Q: The target is a 4Fe-4S ferredoxin-type domain-containing protein from the TACK group of archaea. Its sequence: MAPAGVCWKPSTEFLTGDWKTYKPVRDLEKCTRCLLCVLFCPDGAIHWKSERGDIEFDYNFCKGCGICANECPTKAIEMKLE

The starting binder is a nanobody: QVQLQESGGGLVQPGGSLRLSCAASGSTSGILVEGWYRQDPGKGRELVALIGISGPTRYAGSVKGRFTISRDNAKNTVYLEMSSLKPEDTAVYYCNAALLIGPHRLRHFWGQGTQVTVSS

Predicted complex (target, then binder):
Amino acid sequence: MAPAGVCWKPSTEFLTGDWKTYKPVRDLEKCTRCLLCVLFCPDGAIHWKSERGDIEFDYNFCKGCGICANECPTKAIEMKLE
Amino acid sequence: QVQLQESGGGLVQPGGSLRLSCAASGSTSGILVEGWYRQDPGKGRELVALIGISGPTRYAGSVKGRFTISRDNAKNTVYLEMSSLKPEDTAVYYCNAALLIGPHRLRHFWGQGTQVTVSS
Repeated sequence: MAPAGVCWKPSTEFLTGDWKTYKPVRDLEKCTRCLLCVLFCPDGAIHWKSERGDIEFDYNFCKGCGICANECPTKAIEMKLE
Repeated sequence: QVQLQESGGGLVQPGGSLRLSCAASGSTSGILVEGWYRQDPGKGRELVALIGISGPTRYAGSVKGRFTISRDNAKNTVYLEMSSLKPEDTAVYYCNAALLIGPHRLRHFWGQGTQVTVSS
């Protein structure tokens, strides 16, 4: 466990000046809307939208950690570089 | 197969409290996520709270600090403790369980719903 107050960022990602992040992309046919990704997202970037009856990613908060893709029980989420 | 039965709804005054129960029966070993949703007529189902089989929880912003979701594994029952109830909490509340039923296969089970009415 990292000490409190320590910022862990790879220095090479800052040095490129051209920061690329992986973003989760959902396969609508594979997704069962179980909301496990909503539950586990550490950034709180995944929401259930009642007006649409579906999941929505807020890419303004998503830091690209990939937990949602790794934990998805139907493999409906793929991390794509952007 | 899993059957879910909600109970504990009713009429309550603003500021009051209720405890909803969702009893699961049948083959419950595959449950990954359980949750409470609520719905007004003619609208989509709003997520209220989620609980994962390993213990983590998530709440809608409108109920955070007032509602608590919990699970009693011995009874296969999920609870929603509701306090400081407001008229806008009036809805039919549904319990949902998402179960792993095979490799990469998941199925939802829903209860029939229980009415909560908050009115002076």

Where do they meet?

A: On a largely hydrophobic patch of the target: helical Leu36, Val38, Leu39 and Phe40, Trp48 on a strand, and loops including Thr32 to Leu35 and Pro73 to Lys75. All three binder CDRs and part of its framework take part. Numbering is sequential along each chain, not by an antibody scheme. Every structure and outcome here is a prediction, not an experimental result.

Q: Each trial mutates the incumbent, the best binder so far. Does arginine 58 to tyrosine, in CDR2, impair predicted binding?

A: No; predicted binding is left intact. Arg58 hydrogen-bonds to the backbone of target Leu39 and Cys41, whereas tyrosine rests against Val38 and Leu39. Nonpolar contact seems to compensate for the lost bonds. Without a gain, arginine stays.

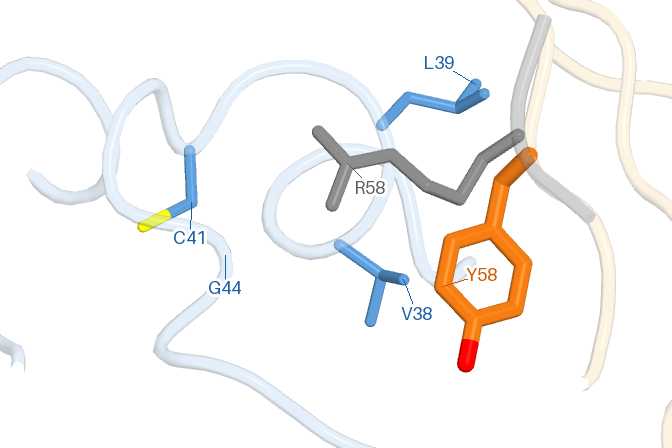
Arginine 58 to tyrosine near target Val38, Leu39, Cys41 and Gly44, with the old side chain gray, the new one orange and target residues blue. The close-ups each come from a single predicted structure, whose polar contacts are dashed; only those that persist from model to model count as bonds in the text.

Q: Is the glycine 52 to leucine variant, also in CDR2, predicted to bind more strongly than the incumbent?

A: No, far more weakly. Gly52 only grazes target Leu39, and with leucine the binder has no reliable placement. There may be no room for a large side chain, or the loop may need glycine's backbone freedom.

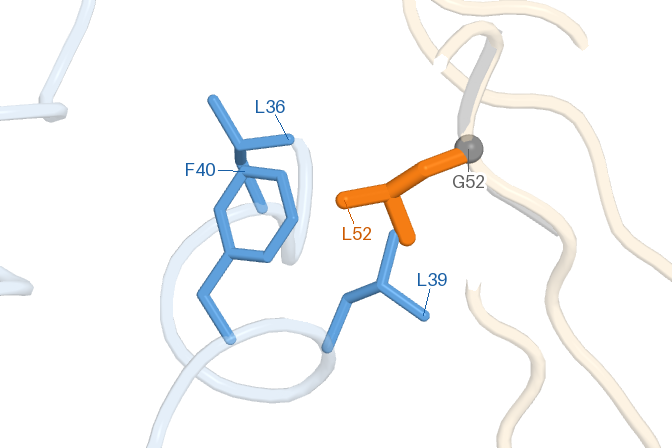
Glycine 52 to leucine, laid onto the earlier design's pose, with target Leu36, Leu39 and Phe40.

Q: I only have budget for variants that improve predicted binding. Does leucine 106 to phenylalanine, in CDR3, qualify?

A: It doesn't; predicted binding goes down. Leu106 nestles against target Thr32, Cys34 and Pro73, bridging two loops. The phenylalanine variant's position is uncertain, perhaps because a rigid ring fits that space poorly.

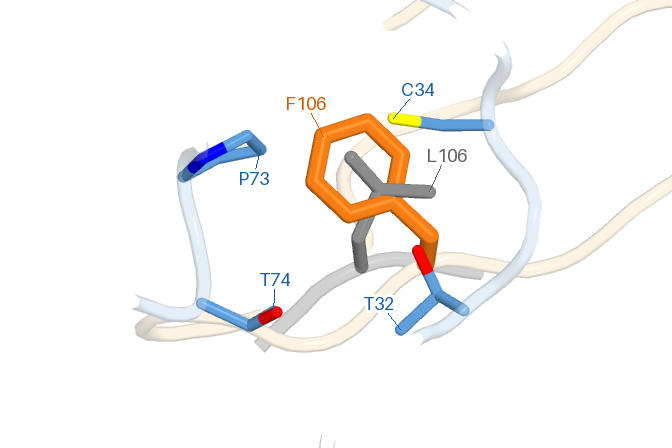
Leucine 106 to phenylalanine with target Thr32, Cys34, Pro73 and Thr74.

Q: Pick the right word for the predicted binding of leucine 106 to tryptophan: stronger or weaker?

A: Weaker, by a wide margin. Leucine's fit against target Thr32, Cys34 and Pro73 gives way to no dependable arrangement. A bigger ring faring worse still suggests crowding.

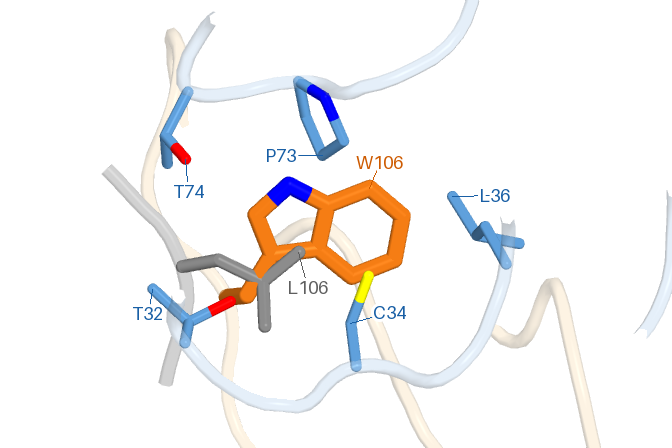
Leucine 106 to tryptophan with target Thr32, Cys34, Leu36, Pro73 and Thr74.

Q: Does leucine 50 to tryptophan, in CDR2, impair modelled binding?

A: Yes, modelled binding is severely impaired. Leu50 lies against target Leu35, Val38 and Leu39, in the middle of the hydrophobic patch. With tryptophan the complex is poorly defined; its broad ring probably cannot reproduce leucine's fit.

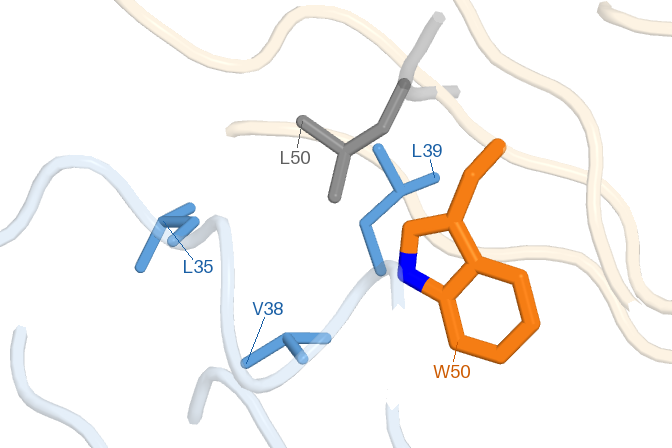
Leucine 50 to tryptophan with target Leu35, Val38 and Leu39.

Q: Is the valine 33 to asparagine variant, in CDR1, expected to be a stronger binder than the incumbent?

A: No, weaker. Val33 leans on target Leu36, and the asparagine variant finds no convincing position. An amide facing leucine would give up water without gaining a hydrogen-bond partner, a plausible cost.

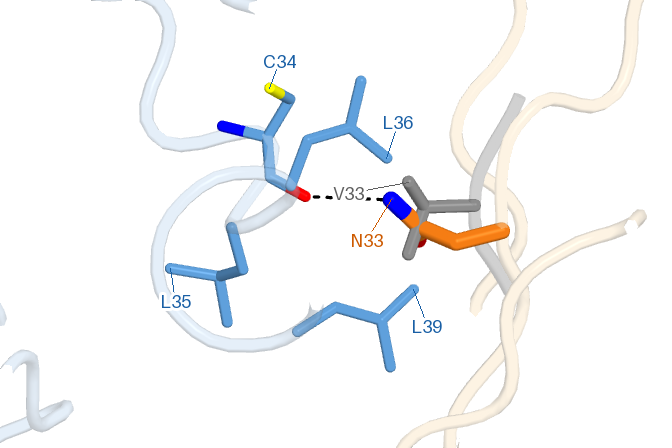
Valine 33 to asparagine with target Cys34, Leu35, Leu36 and Leu39.

Q: Does threonine 57 to serine, in CDR2, earn a place in my budget?

A: It doesn't; predicted binding is flat. Either residue just brushes target Leu39, so the methyl group that serine lacks seems to contribute little. Threonine stays.

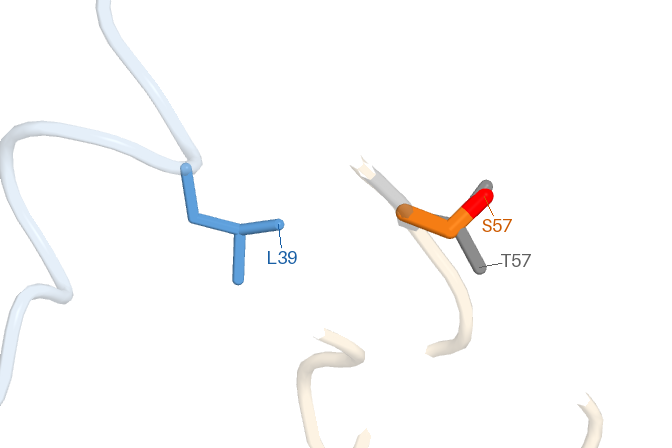
Threonine 57 to serine with target Leu39.

Q: Stronger or weaker: what is the prediction for histidine 108 to asparagine, in CDR3?

A: Stronger, and this becomes the incumbent. His108 hydrogen-bonds to the backbone of target Thr32 and Arg33 and touches Cys34. Asn108 keeps only the Thr32 bond, so the contacts don't explain the gain. A compact, neutral amide may simply sit more easily beside this loop.

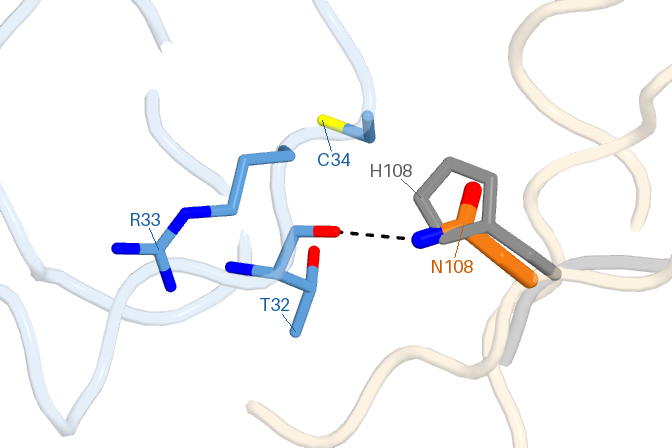
Histidine 108 to asparagine with target Thr32, Arg33 and Cys34.

Q: With Asn108 carried forward, does leucine 50 to phenylalanine impair predicted binding?

A: Yes, predicted binding drops sharply. Leucine's seat on target Leu35, Val38 and Leu39 has no trustworthy counterpart in the variant. Phenylalanine is thoroughly hydrophobic, so the trouble is more likely its flat, bulky shape.

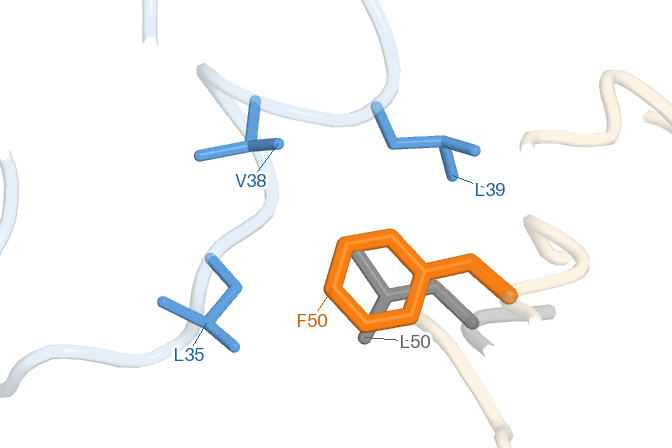
Leucine 50 to phenylalanine with target Leu35, Val38 and Leu39.

Q: Is the arginine 58 to methionine variant predicted to outdo the incumbent?

A: No, they are about equivalent. In this incumbent, Arg58 hydrogen-bonds to the backbone of target Val38, Leu39 and Cys41. Methionine merely lies against Val38, which suggests those bonds add little net benefit, perhaps because water serves both partners nearly as well. Arginine remains.

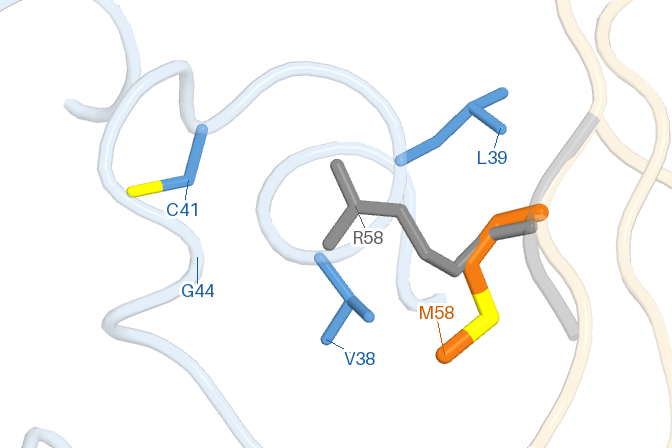
Arginine 58 to methionine with target Val38, Leu39, Cys41 and Gly44.

Q: On the same budget, does histidine 104 to leucine, in CDR3, qualify?

A: It qualifies; predicted binding goes up, making it the incumbent. His104 hydrogen-bonds to the backbone of target Pro73 and contacts Thr74 and Lys75. Leu104 touches only Thr74, and the binder's Arg58 also loses its bond to target Val38. Those losses don't account for an improvement, though leucine may be cheaper than histidine to shield from water against threonine's methyl group.

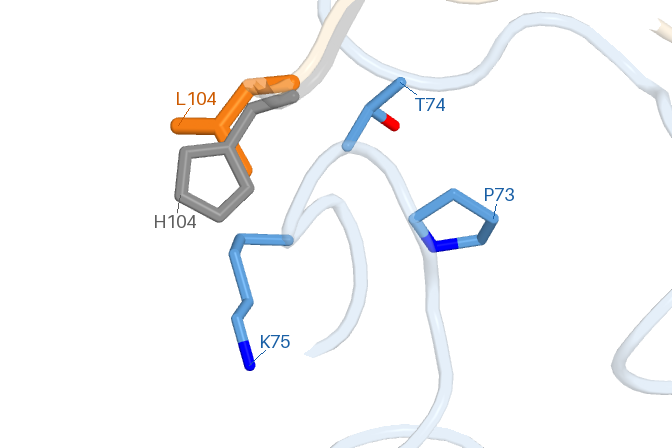
Histidine 104 to leucine with target Pro73, Thr74 and Lys75.

Q: The incumbent now carries Leu104 and Asn108. Which word fits the modelled binding of leucine 50 to methionine: stronger or weaker?

A: Weaker, and greatly so. Leucine holds against target Leu35, Val38 and Leu39, while methionine leaves the docking uncertain. It is nonpolar and close to leucine in volume, so bulk alone cannot explain this position. Together with the aromatic variants, it points to a need for leucine's branched shape.

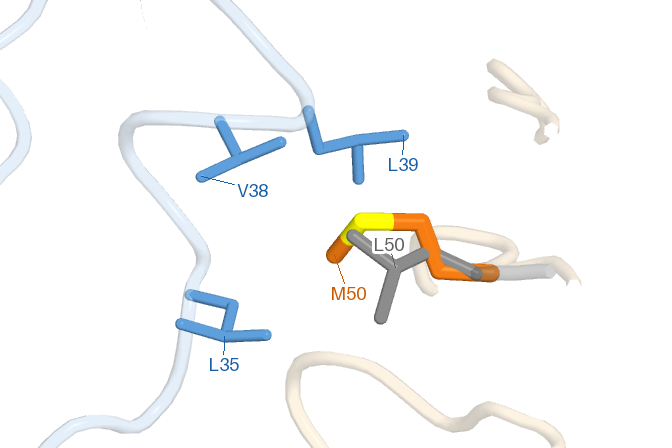
Leucine 50 to methionine with target Leu35, Val38 and Leu39.

Q: Does asparagine 108 to glutamate impair predicted binding?

A: Yes, heavily. Asn108 hydrogen-bonds to the backbone of target Thr32, and the glutamate variant has no credible placement. Asparagine and histidine can both donate a hydrogen bond, while charged glutamate cannot. If the partner is a backbone carbonyl, that would explain the drop.

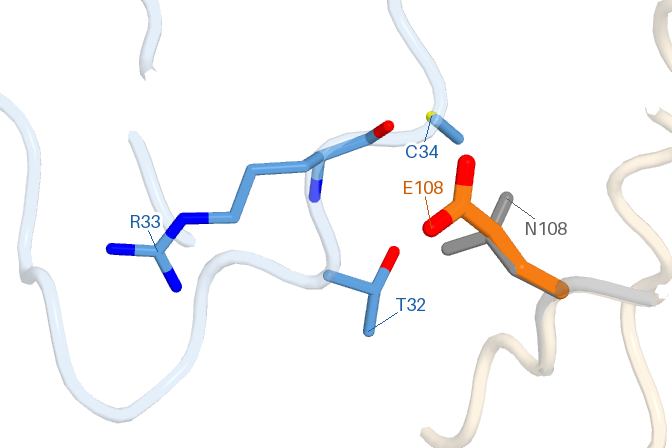
Asparagine 108 to glutamate, laid onto the earlier design's pose, with target Thr32, Arg33 and Cys34.

Q: Is the leucine 106 to tyrosine variant a stronger predicted binder than the incumbent?

A: No, much weaker. Leu106 now touches target Thr74 as well as Thr32, Cys34 and Pro73. Tyrosine, like the other aromatics, leaves the complex unresolved, again suggesting too little space for a ring.

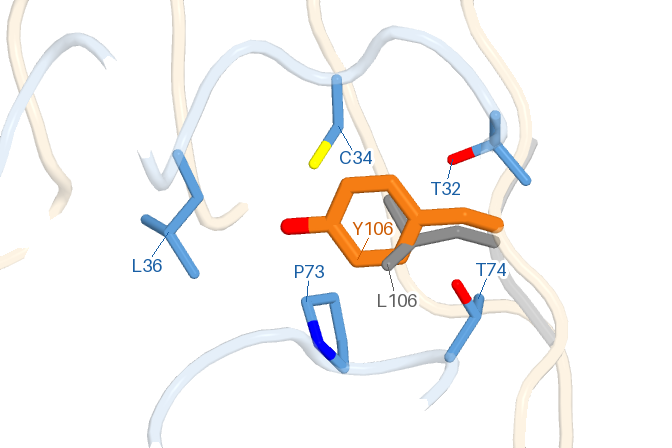
Leucine 106 to tyrosine with target Thr32, Cys34, Leu36, Pro73 and Thr74.

Q: Does leucine 106 to valine qualify for my budget?

A: It qualifies; predicted binding rises, and it takes over as incumbent. Val106 gives up leucine's contact with target Cys34 but keeps Thr32, Pro73 and Thr74. A shorter nonpolar side chain may let CDR3 settle more comfortably, consistent with the poor showing of the rings.

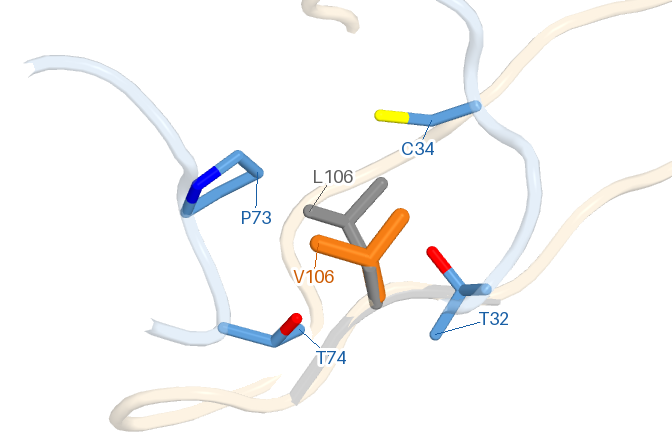
Leucine 106 to valine with target Thr32, Cys34, Pro73 and Thr74.

Q: With Val106 added, is arginine 58 to tyrosine predicted to be stronger or weaker?

A: Neither; about equal. Arg58 hydrogen-bonds to the backbone of target Leu39 and Cys41 and also rests on Leu39; tyrosine contacts Val38 instead. The position appears just as tolerant after the CDR3 mutations, and arginine is kept.

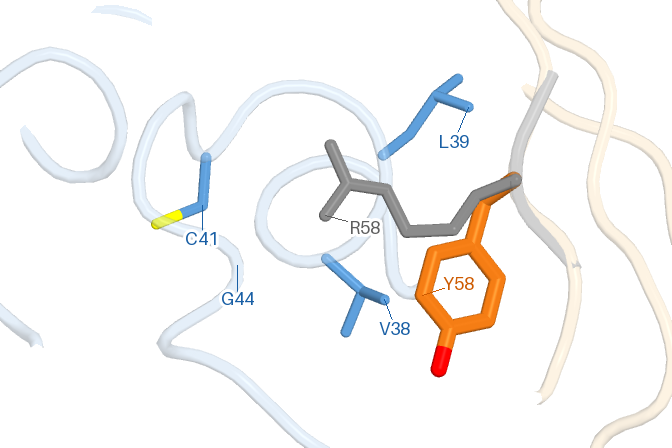
Arginine 58 to tyrosine with target Val38, Leu39, Cys41 and Gly44.

Q: Does leucine 32 to valine, in CDR1, impair expected binding?

A: No; expected binding is essentially unchanged. The binder's Leu32 sits against target Pro73, whereas valine only skims target Leu36. The neighboring binder residue, Val33, shifts from target Leu36 to Cys34. The loop seems able to absorb a smaller side chain, but with no benefit, leucine stays.

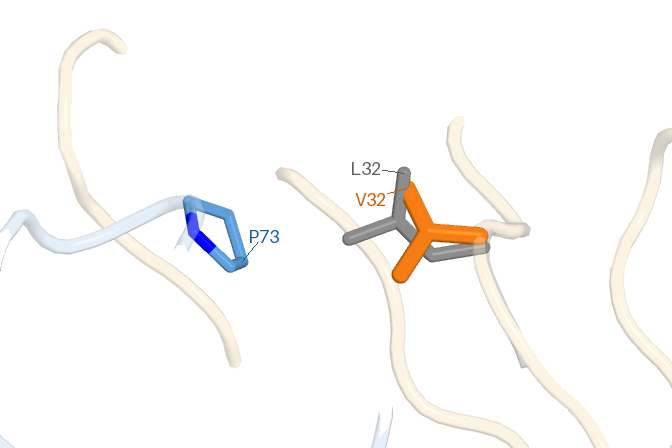
Leucine 32 to valine with target Pro73.

Q: Is the leucine 32 to tryptophan variant predicted to bind more strongly than the incumbent?

A: No, far more weakly. Tryptophan trades leucine's contact with target Pro73 for one with Leu36. Valine gives up Pro73 without penalty, so that loss alone is an unlikely cause. More probably the large ring disturbs the surrounding fit.

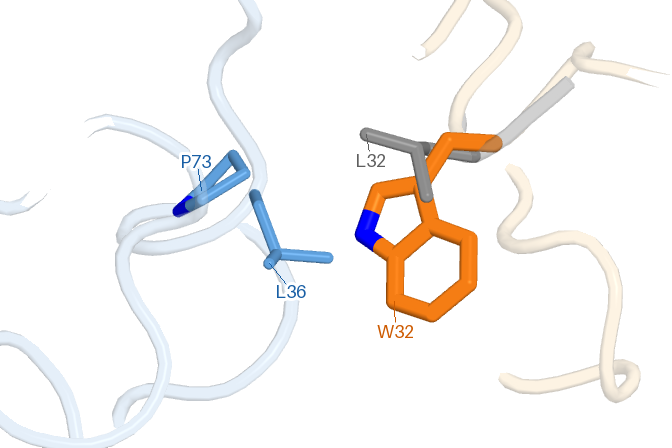
Leucine 32 to tryptophan with target Leu36 and Pro73.

Q: Which design comes out best overall?

A: The one with histidine 104 to leucine, leucine 106 to valine and histidine 108 to asparagine, all in CDR3. It is predicted to bind far better than the starting nanobody, although its modelled interface is only moderately certain. Its sequence: QVQLQESGGGLVQPGGSLRLSCAASGSTSGILVEGWYRQDPGKGRELVALIGISGPTRYAGSVKGRFTISRDNAKNTVYLEMSSLKPEDTAVYYCNAALLIGPLRVRNFWGQGTQVTVSS

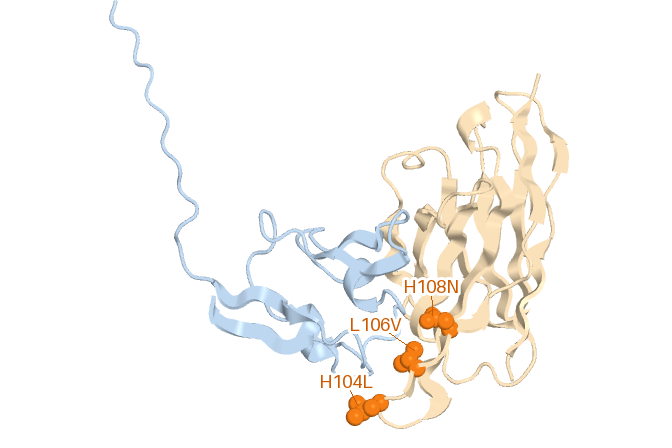
The whole final complex, with the target pale blue, the binder pale orange and side chains that differ from the start as orange spheres.

Q: What does this target want from a binder?

A: The predictions favor a close-fitting, mostly aliphatic surface. At its center, keep the binder's Leu50 against target Leu35, Val38 and Leu39, and Gly52 beside it. In CDR1, they favor nonpolar Val33 facing target Leu36, with leucine or valine at position 32.

In CDR3, they favor leucine at 104 against target Thr74, valine at 106 against target Thr32, Pro73 and Thr74, and a small, neutral hydrogen-bonding residue, asparagine, at 108 by the target's Thr32 backbone. Each of those mutations sheds contacts, so fit appears to matter more than how much is touched.

The binder's Tyr37 and Leu47 cover target Leu35 and Trp48, the backbone of its Arg45 bonds to Trp48, its Pro56 meets target Leu39 and Phe40, and its Ala98 meets target Cys34, but none of these is tested. Binder positions 57 and 58 tolerate the substitutions tried without gaining from them.

On the binder, the predictions argue against aromatic rings at 50 and 106, methionine at 50, tryptophan at 32, leucine at 52, asparagine at 33 and glutamate at 108.